The target was a bacterial hemerythrin domain-containing protein, or possibly one domain of it, with the sequence: MDHPASEAKVVEVKRVTRLHCLTSDHHHALVLSRRIREVAARGRLDSALCADATRRYETELSPHFAVEEDELLPALRGGGRQDLVDRTLGEHAAIRASLAEAEAGDLRALEQFGVLLEAHVRFEEGELFPACEAIVGDEVLARVAHRAPKGKAPRY

The starting binder was a nanobody, numbered here sequentially along its chain: QVQLVESGGGLVQPGGSLRLSCVDSRSISSLDHLNWYRQAPGKERELVAALYLSRYTYYADSVKGRFTISRDNAKNTVYLQMRDLKPEDTAVYYCNLYDVSLGPDTPWGQGTQVTVSS

Co-folded model of the target and the binder:
Amino acid sequence: MDHPASEAKVVEVKRVTRLHCLTSDHHHALVLSRRIREVAARGRLDSALCADATRRYETELSPHFAVEEDELLPALRGGGRQDLVDRTLGEHAAIRASLAEAEAGDLRALEQFGVLLEAHVRFEEGELFPACEAIVGDEVLARVAHRAPKGKAPRY
Amino acid sequence: QVQLVESGGGLVQPGGSLRLSCVDSRSISSLDHLNWYRQAPGKERELVAALYLSRYTYYADSVKGRFTISRDNAKNTVYLQMRDLKPEDTAVYYCNLYDVSLGPDTPWGQGTQVTVSS
Repeated sequence: MDHPASEAKVVEVKRVTRLHCLTSDHHHALVLSRRIREVAARGRLDSALCADATRRYETELSPHFAVEEDELLPALRGGGRQDLVDRTLGEHAAIRASLAEAEAGDLRALEQFGVLLEAHVRFEEGELFPACEAIVGDEVLARVAHRAPKGKAPRY
Repeated sequence: QVQLVESGGGLVQPGGSLRLSCVDSRSISSLDHLNWYRQAPGKERELVAALYLSRYTYYADSVKGRFTISRDNAKNTVYLQMRDLKPEDTAVYYCNLYDVSLGPDTPWGQGTQVTVSS
């Protein structure tokens, strides 16, 4: 009774199953983003949180972006959605730039990193991934599923 | 729902300049991602320039050093300053503006035509 959404989740998983490893990464990204924004709202951003964000970027987000940039975006470009490719690359660049500024000591840029990251995850789940499922070929999607982290999948 | 009007296009000779404007009928101070796209005949729409959170910029390689995106909150206007225009810049130019907390939900407008020809 308390899980009628499980049947709806099964239907939604079927529509985006091959990208589920990438959407798994999004949970961790959203947790990080929301923590940063919450700490920023209290005026308590510090270098320790910045170091944690940097480490999570290096171990989780950078490999995630690499899979998208190496596999999904070229295929999506070939399928006629240059606009989504360009937006993804531009948002990745802004996320990288904001973190680099935060690492250099500008803690206001850490708040901006959190804002950009959350917005980007929403864009990917709401627009990019559905377009990829519709346009990107099965062979490419299978390679993405193999390369991205999953429950028992190899680490990067 | 954001209502956007692009303007400032026209016919210009190679090497010339234009400044495109995008006006929001409400206030752009609440909008976090400001984008200019273009679409040439027979080609896909591409991102030309973006300004994220009034701080981080993106420019397509084909326009770097020639185009500048900016905003003027007092006039509720986003600009694309285009210099040293080339025939390859001929396209319809569109703005796309949104609040990052709501996501990229802005519909496309009619755009403004830029034609670079002698």

All structures and binding outcomes below were computed, and none was measured in an experiment.

The Y52M variant was predicted to bind far worse than the starting design. Tyr52, in the binder's CDR2, had rested against target Gly90, Glu91 and Ala94, and with methionine there the complex could not be modelled reliably. Glycine and alanine leave a helix surface shallow, which may suit a flat ring better than a flexible chain.

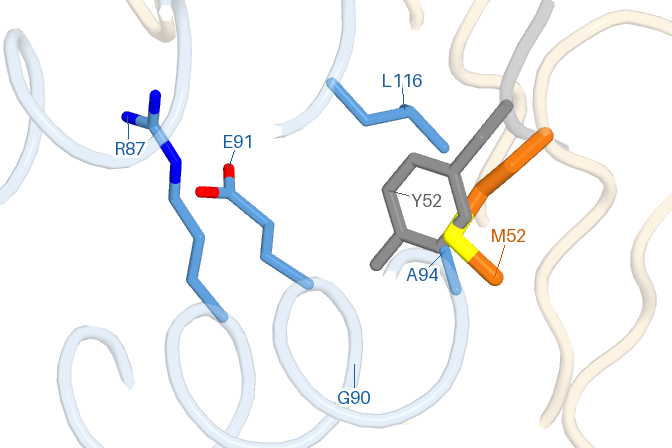
The Y52M change near target Gly90, Glu91 and Ala94, with the old side chain in gray, the new one in orange and the target's residues in blue. Dashes in these pictures mark polar contacts in a single prediction; the text follows the consensus of the predictions, so the two can differ.

R55S, also in CDR2, greatly underperformed the starting design in silico. The binder's Arg55 had formed salt bridges with target Glu101 and Asp106. Serine is short and uncharged and could replace neither, which probably explains why no dependable binding arrangement emerged.

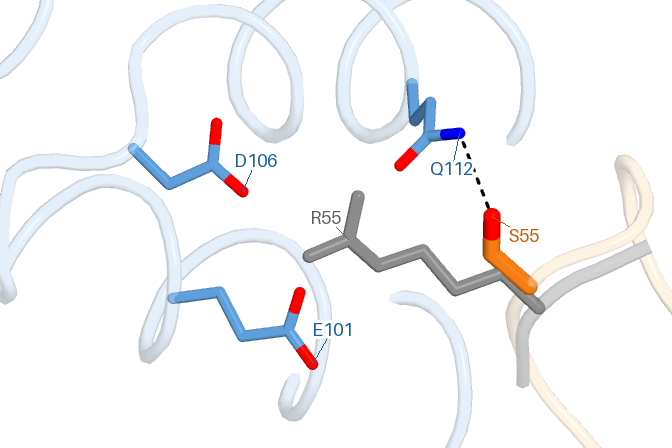
The R55S change, shown with target Glu101, Asp106 and Gln112.

With R55Y, the nanobody was likewise expected to be a much weaker binder than at the start, and its placement was uncertain. Tyrosine offers bulk and a hydrogen-bonding group, but no positive charge to pair with target Glu101 and Asp106. Together, the two replacements suggested that this acidic patch called for a cation.

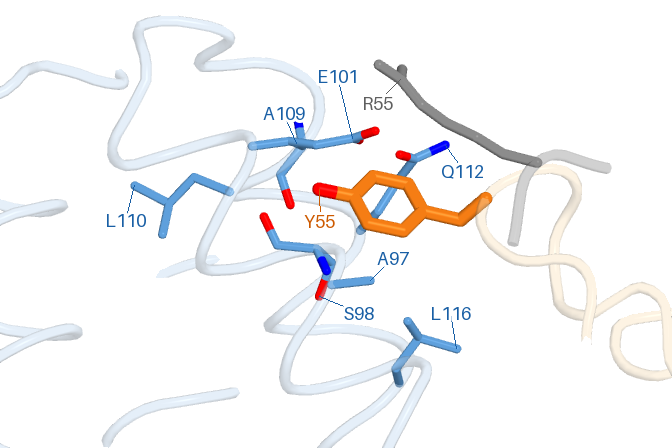
The R55Y variant laid onto the earlier design's pose, near target Glu101, Ala109 and Gln112.

Y58L+S101Q was predicted to destabilize the starting complex severely. Tyr58 in CDR2 had covered target Gly90, while Ser101 in CDR3 had only grazed target Arg122. The variant gave no trustworthy model of the complex. Losing a ring over glycine was a plausible cause, but the effects of the two changes could not be separated.

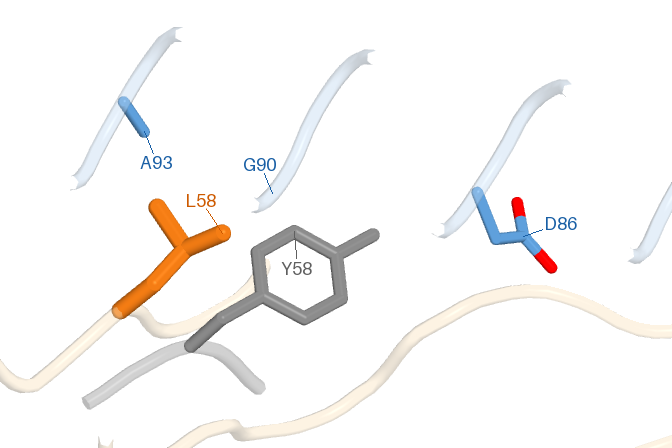
The Y58L change, shown with target Asp86, Gly90 and Ala93.

Y56I was predicted to bind much worse than the starting design. Tyr56 in CDR2 had lain across target Ala94, Ala97, Ser98, Glu101, Gln112 and Leu116, and hydrogen bonded to Glu101 and Gln112. With isoleucine, the binder found no well-defined position. A shorter, branched side chain probably could not span this broad patch.

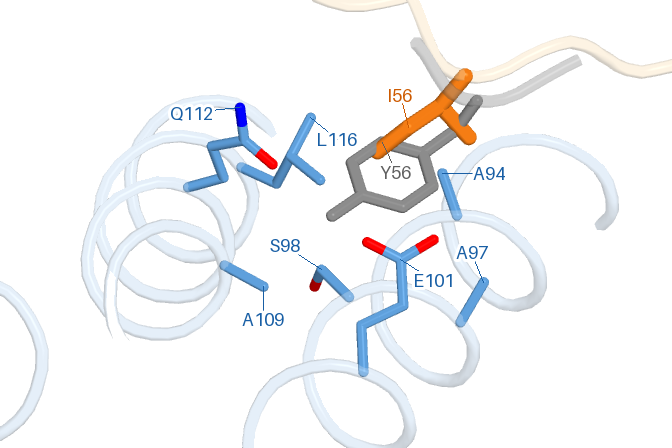
The Y56I change among target Ala94, Ala97, Ser98, Glu101, Gln112 and Leu116.

P104S, in CDR3, outperformed the starting design in silico and became the best design so far. The binder's Pro104 had only brushed target Arg87 and Glu127, and the serine made no lasting contact of its own. However, the neighboring Asp105 gained a salt bridge with target Arg87. Removing the rigid proline may have let the loop bring those charges together.

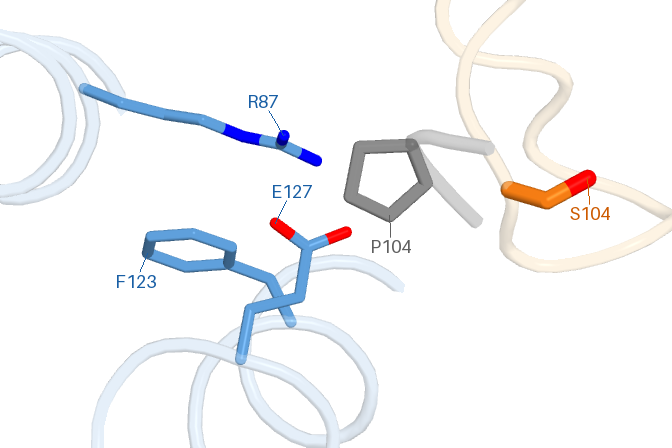
The P104S change near target Arg87, Phe123 and Glu127.

Adding D105P gave a variant that was expected to be a weaker binder than the best design so far. The binder's Asp105 had paired with target Arg87, although it also lay near the like charge of Glu127. Proline lost the salt bridge and merely skimmed Glu127. The attraction had apparently been worth more than the repulsion cost, though proline may also have constrained the loop.

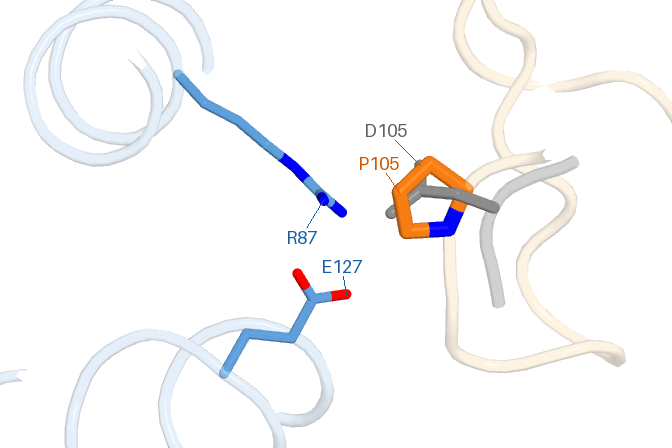
The D105P change, shown with target Arg87 and Glu127.

The Y56L variant underperformed the best design so far by a wide margin in silico. Like isoleucine, leucine left the binder without a reliable placement. It is hydrophobic, but lacks both the hydroxyl that had bonded to target Glu101 and Gln112 and the ring that had stretched from Ala94 to Leu116. Either loss could have been responsible.

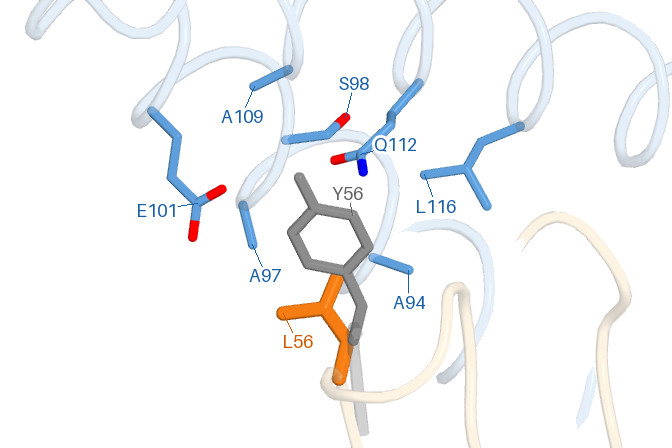
The Y56L change among target Ala94, Ala97, Ser98, Glu101, Gln112 and Leu116.

Y56F+D99R was predicted to stabilize the complex relative to the best design so far, and both changes were carried forward alongside P104S. Phe56 kept the packing against target Ala94, Ala97, Ser98, Gln112 and Leu116, but gave up the contact with Glu101 and the tyrosine's hydrogen bonds. The binder's Arg55 gained a hydrogen bond to target Gln112. Position 99, in CDR3, had no persistent contact as either aspartate or arginine. Neither change could be credited alone, but the hydroxyl at 56 appeared dispensable as long as the ring remained.

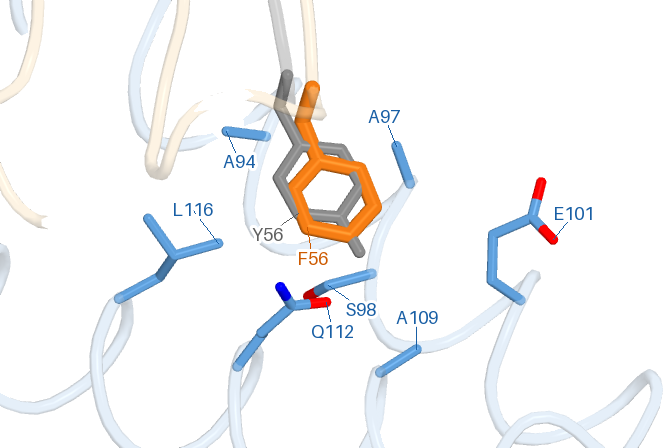
The Y56F change among target Ala94, Ala97, Ser98, Glu101, Gln112 and Leu116.

Y52F was predicted to bind far worse than the new best design. The binder's Tyr52 had by then been touching target Leu116 as well as Gly90, Glu91 and Ala94, and phenylalanine yielded no credible model of the complex. A ring alone was therefore not enough here. The hydroxyl seemed to matter, although the modelled contacts showed no hydrogen bond to the target that would explain why.

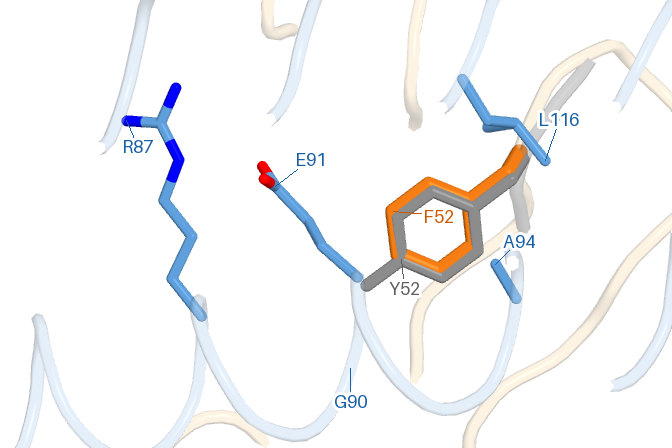
The Y52F change near target Gly90, Glu91, Ala94 and Leu116.

F56L was expected to make a much weaker binder than the best design so far. Of the patch that Phe56 had covered, leucine held only target Ala94. The binder's Leu53 also lost its packing on target Val115, Arg55 lost its salt bridge with Asp106, and Tyr98 shifted from Arg87 to Ala119. The ring probably helped to seat its CDR2 neighbors as well as making contacts itself.

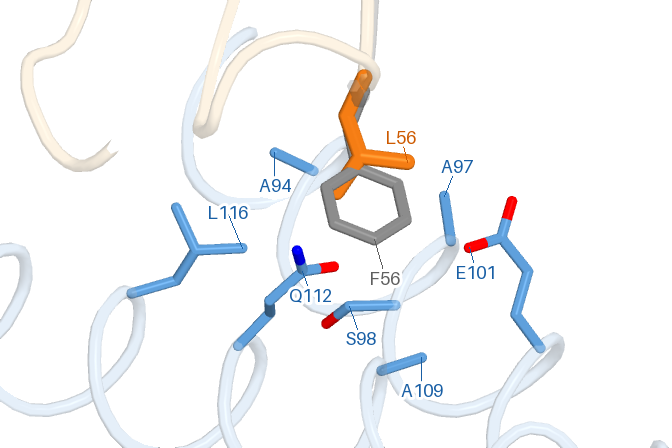
The F56L change among target Ala94, Ala97, Ser98, Gln112 and Leu116.

The CDR1 change H33F was predicted to bind better than the best design so far and was retained. The binder's His33 had made only glancing contact with target Glu91, Leu116 and Ala119, whereas phenylalanine packed against them. Its larger, nonpolar ring presumably filled the space better and suited the leucine, the alanine and the hydrocarbon part of the glutamate.

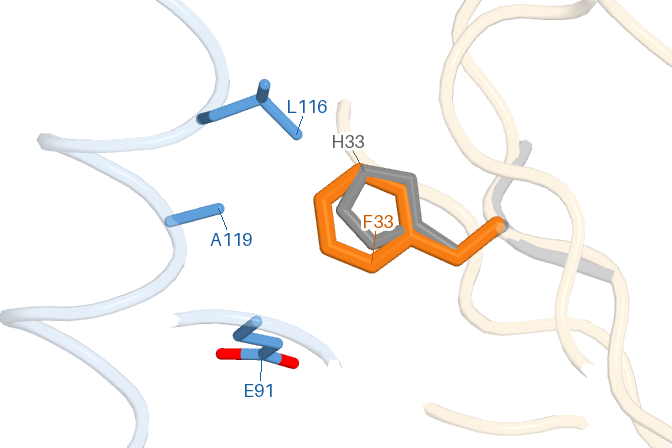
The H33F change, shown with target Glu91, Leu116 and Ala119.

In silico, Y58D greatly underperformed the best design so far, which now included Phe33. The binder's Tyr58 had packed against target Leu89 and Gly90. With aspartate, the nanobody bound in a different orientation, where the new residue only grazed target His28. A small, charged side chain was probably a poor cover for that nonpolar surface.

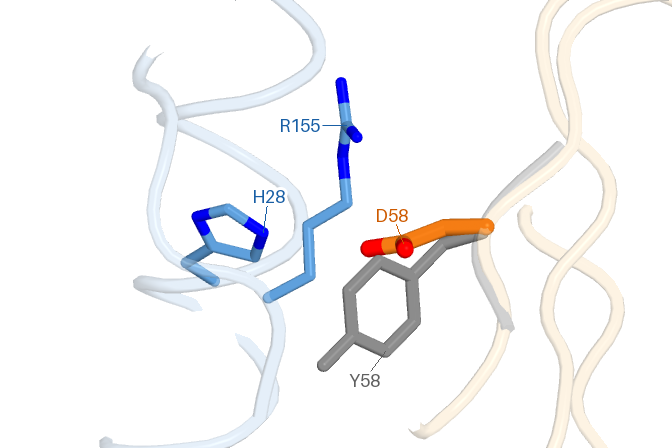
The Y58D change with the old binder laid onto the new pose, near target His28 and Arg155.

Y58E, too, was predicted to destabilize the complex greatly relative to the best design so far. The binder again moved to another orientation, and the glutamate made no consistent contact. Extra length thus did not help an acid replace the ring over target Leu89 and Gly90. Repulsion from the nearby target Asp86 may have contributed in both variants.

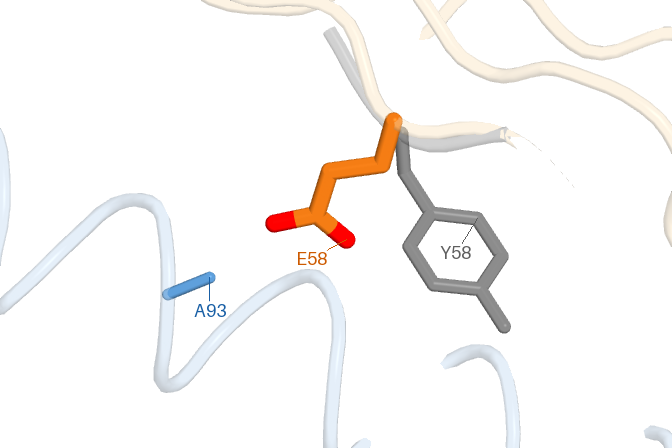
The Y58E change with the old binder laid onto the new pose, near target Ala93.

Y52M, this time made in the best design so far, was predicted to bind much worse than that design. Methionine kept the tyrosine's contacts with target Ala94 and Leu116 but not those with Gly90 and Glu91. The binder's Glu44 lost its hydrogen bond to the backbone of target Gln82, Tyr58 traded Leu89 for Asp86, and Tyr98 gained contact with Ala119. These scattered shifts suggested that Tyr52 helped to position the whole binder.

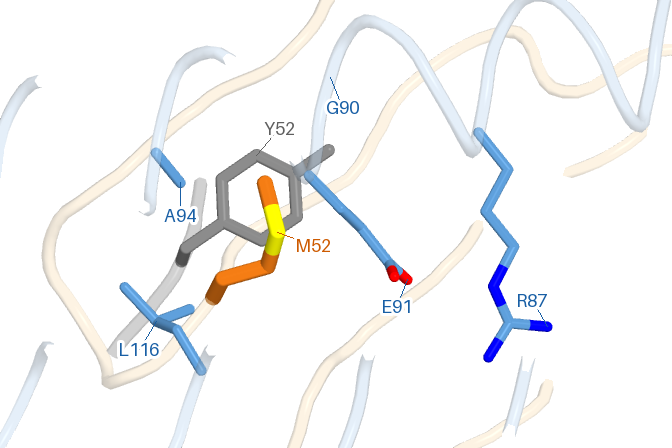
The Y52M change near target Gly90, Glu91, Ala94 and Leu116.

The CDR3 variant Y98Q was expected to be a weaker binder than the best design so far. The binder's Tyr98 had packed against target Arg87, while glutamine made only light contact with Arg87 and Glu91. An aromatic face can lie favorably along an arginine side chain, and the slimmer amide probably offered too little surface to do the same.

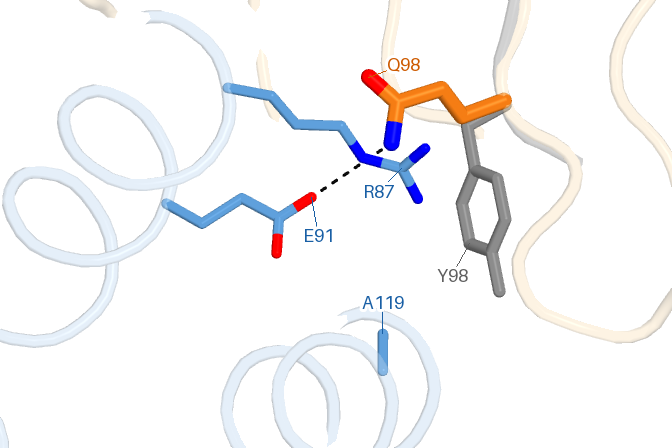
The Y98Q change, shown with target Arg87, Glu91 and Ala119.

Y52R+F56I fell far below the best design so far in predicted binding. It removed both CDR2 rings that had met target Ala94 and Leu116, and the binder could no longer be placed with any certainty. Isoleucine at 56 had already been heavily penalized in the starting design, so the result said little about arginine at 52 alone.

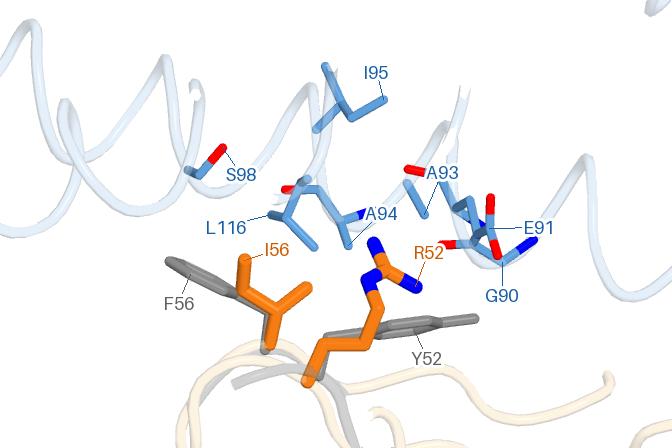
The Y52R+F56I variant laid onto the earlier design's pose, near target Gly90, Glu91, Ala94 and Leu116.

F56L, now in the presence of Phe33, underperformed the best design so far in silico, though by a smaller margin than in its earlier comparison. Leucine only skimmed the patch from target Ala94 to Leu116 where phenylalanine had packed. The binder's Arg55 again lost its salt bridge with target Asp106, and Tyr58 lost contact with Leu89. New packing of binder Tyr37 on target Asp83 and of Tyr98 on Ala119 evidently did not compensate. Phe33 may have cushioned the loss, but the ring at 56 was still preferred.

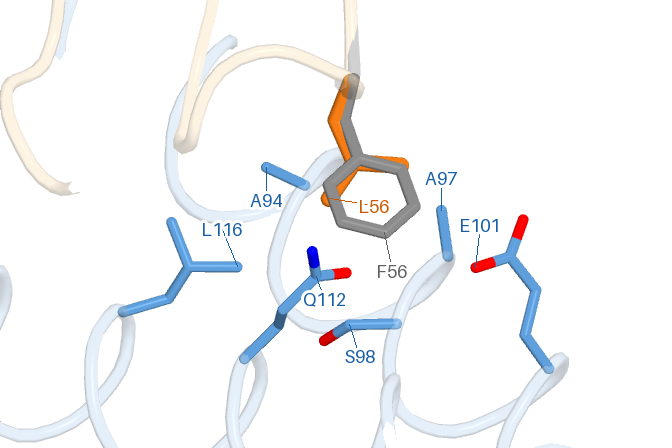
The F56L change with the old binder laid onto the new pose, among target Ala94, Ala97, Ser98, Gln112 and Leu116.

The best design overall combined H33F, Y56F, D99R and P104S. It was predicted to bind far better than the starting nanobody, and its interface was modelled with confidence. Its sequence was: QVQLVESGGGLVQPGGSLRLSCVDSRSISSLDFLNWYRQAPGKERELVAALYLSRFTYYADSVKGRFTISRDNAKNTVYLQMRDLKPEDTAVYYCNLYRVSLGSDTPWGQGTQVTVSS

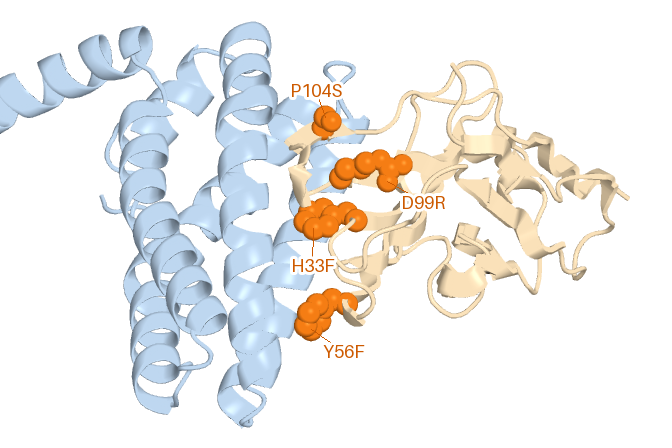
The whole final complex, with the target in pale blue, the binder in pale orange and the side chains that differ from the start as orange spheres.

Against this target, the predictions favored broad aromatic side chains laid over a helical surface rich in small residues. CDR2 carried much of the interface. Position 52 needed tyrosine over target Gly90, Glu91, Ala94 and Leu116, with even phenylalanine disfavored. Position 56 needed a ring across target Ala94, Ala97, Ser98, Gln112 and Leu116, and Tyr58 suited target Leu89 and Gly90. Beyond CDR2, the models preferred Phe33 against target Leu116 and Ala119, and Tyr98 against target Arg87.

Complementary charges flanked this core. The predictions favored binder Arg55 facing target Glu101 and Asp106, and binder Asp105 facing target Arg87, with serine rather than proline at 104. The binder's Leu53 and framework residues Glu44 and Leu47 also made contacts but were never varied, and Arg99 was never tested alone. The changes to avoid, by these predictions, were aliphatic replacements for the rings at 52 and 56, acids at 58, glutamine at 98, proline at 105 and loss of the positive charge at 55.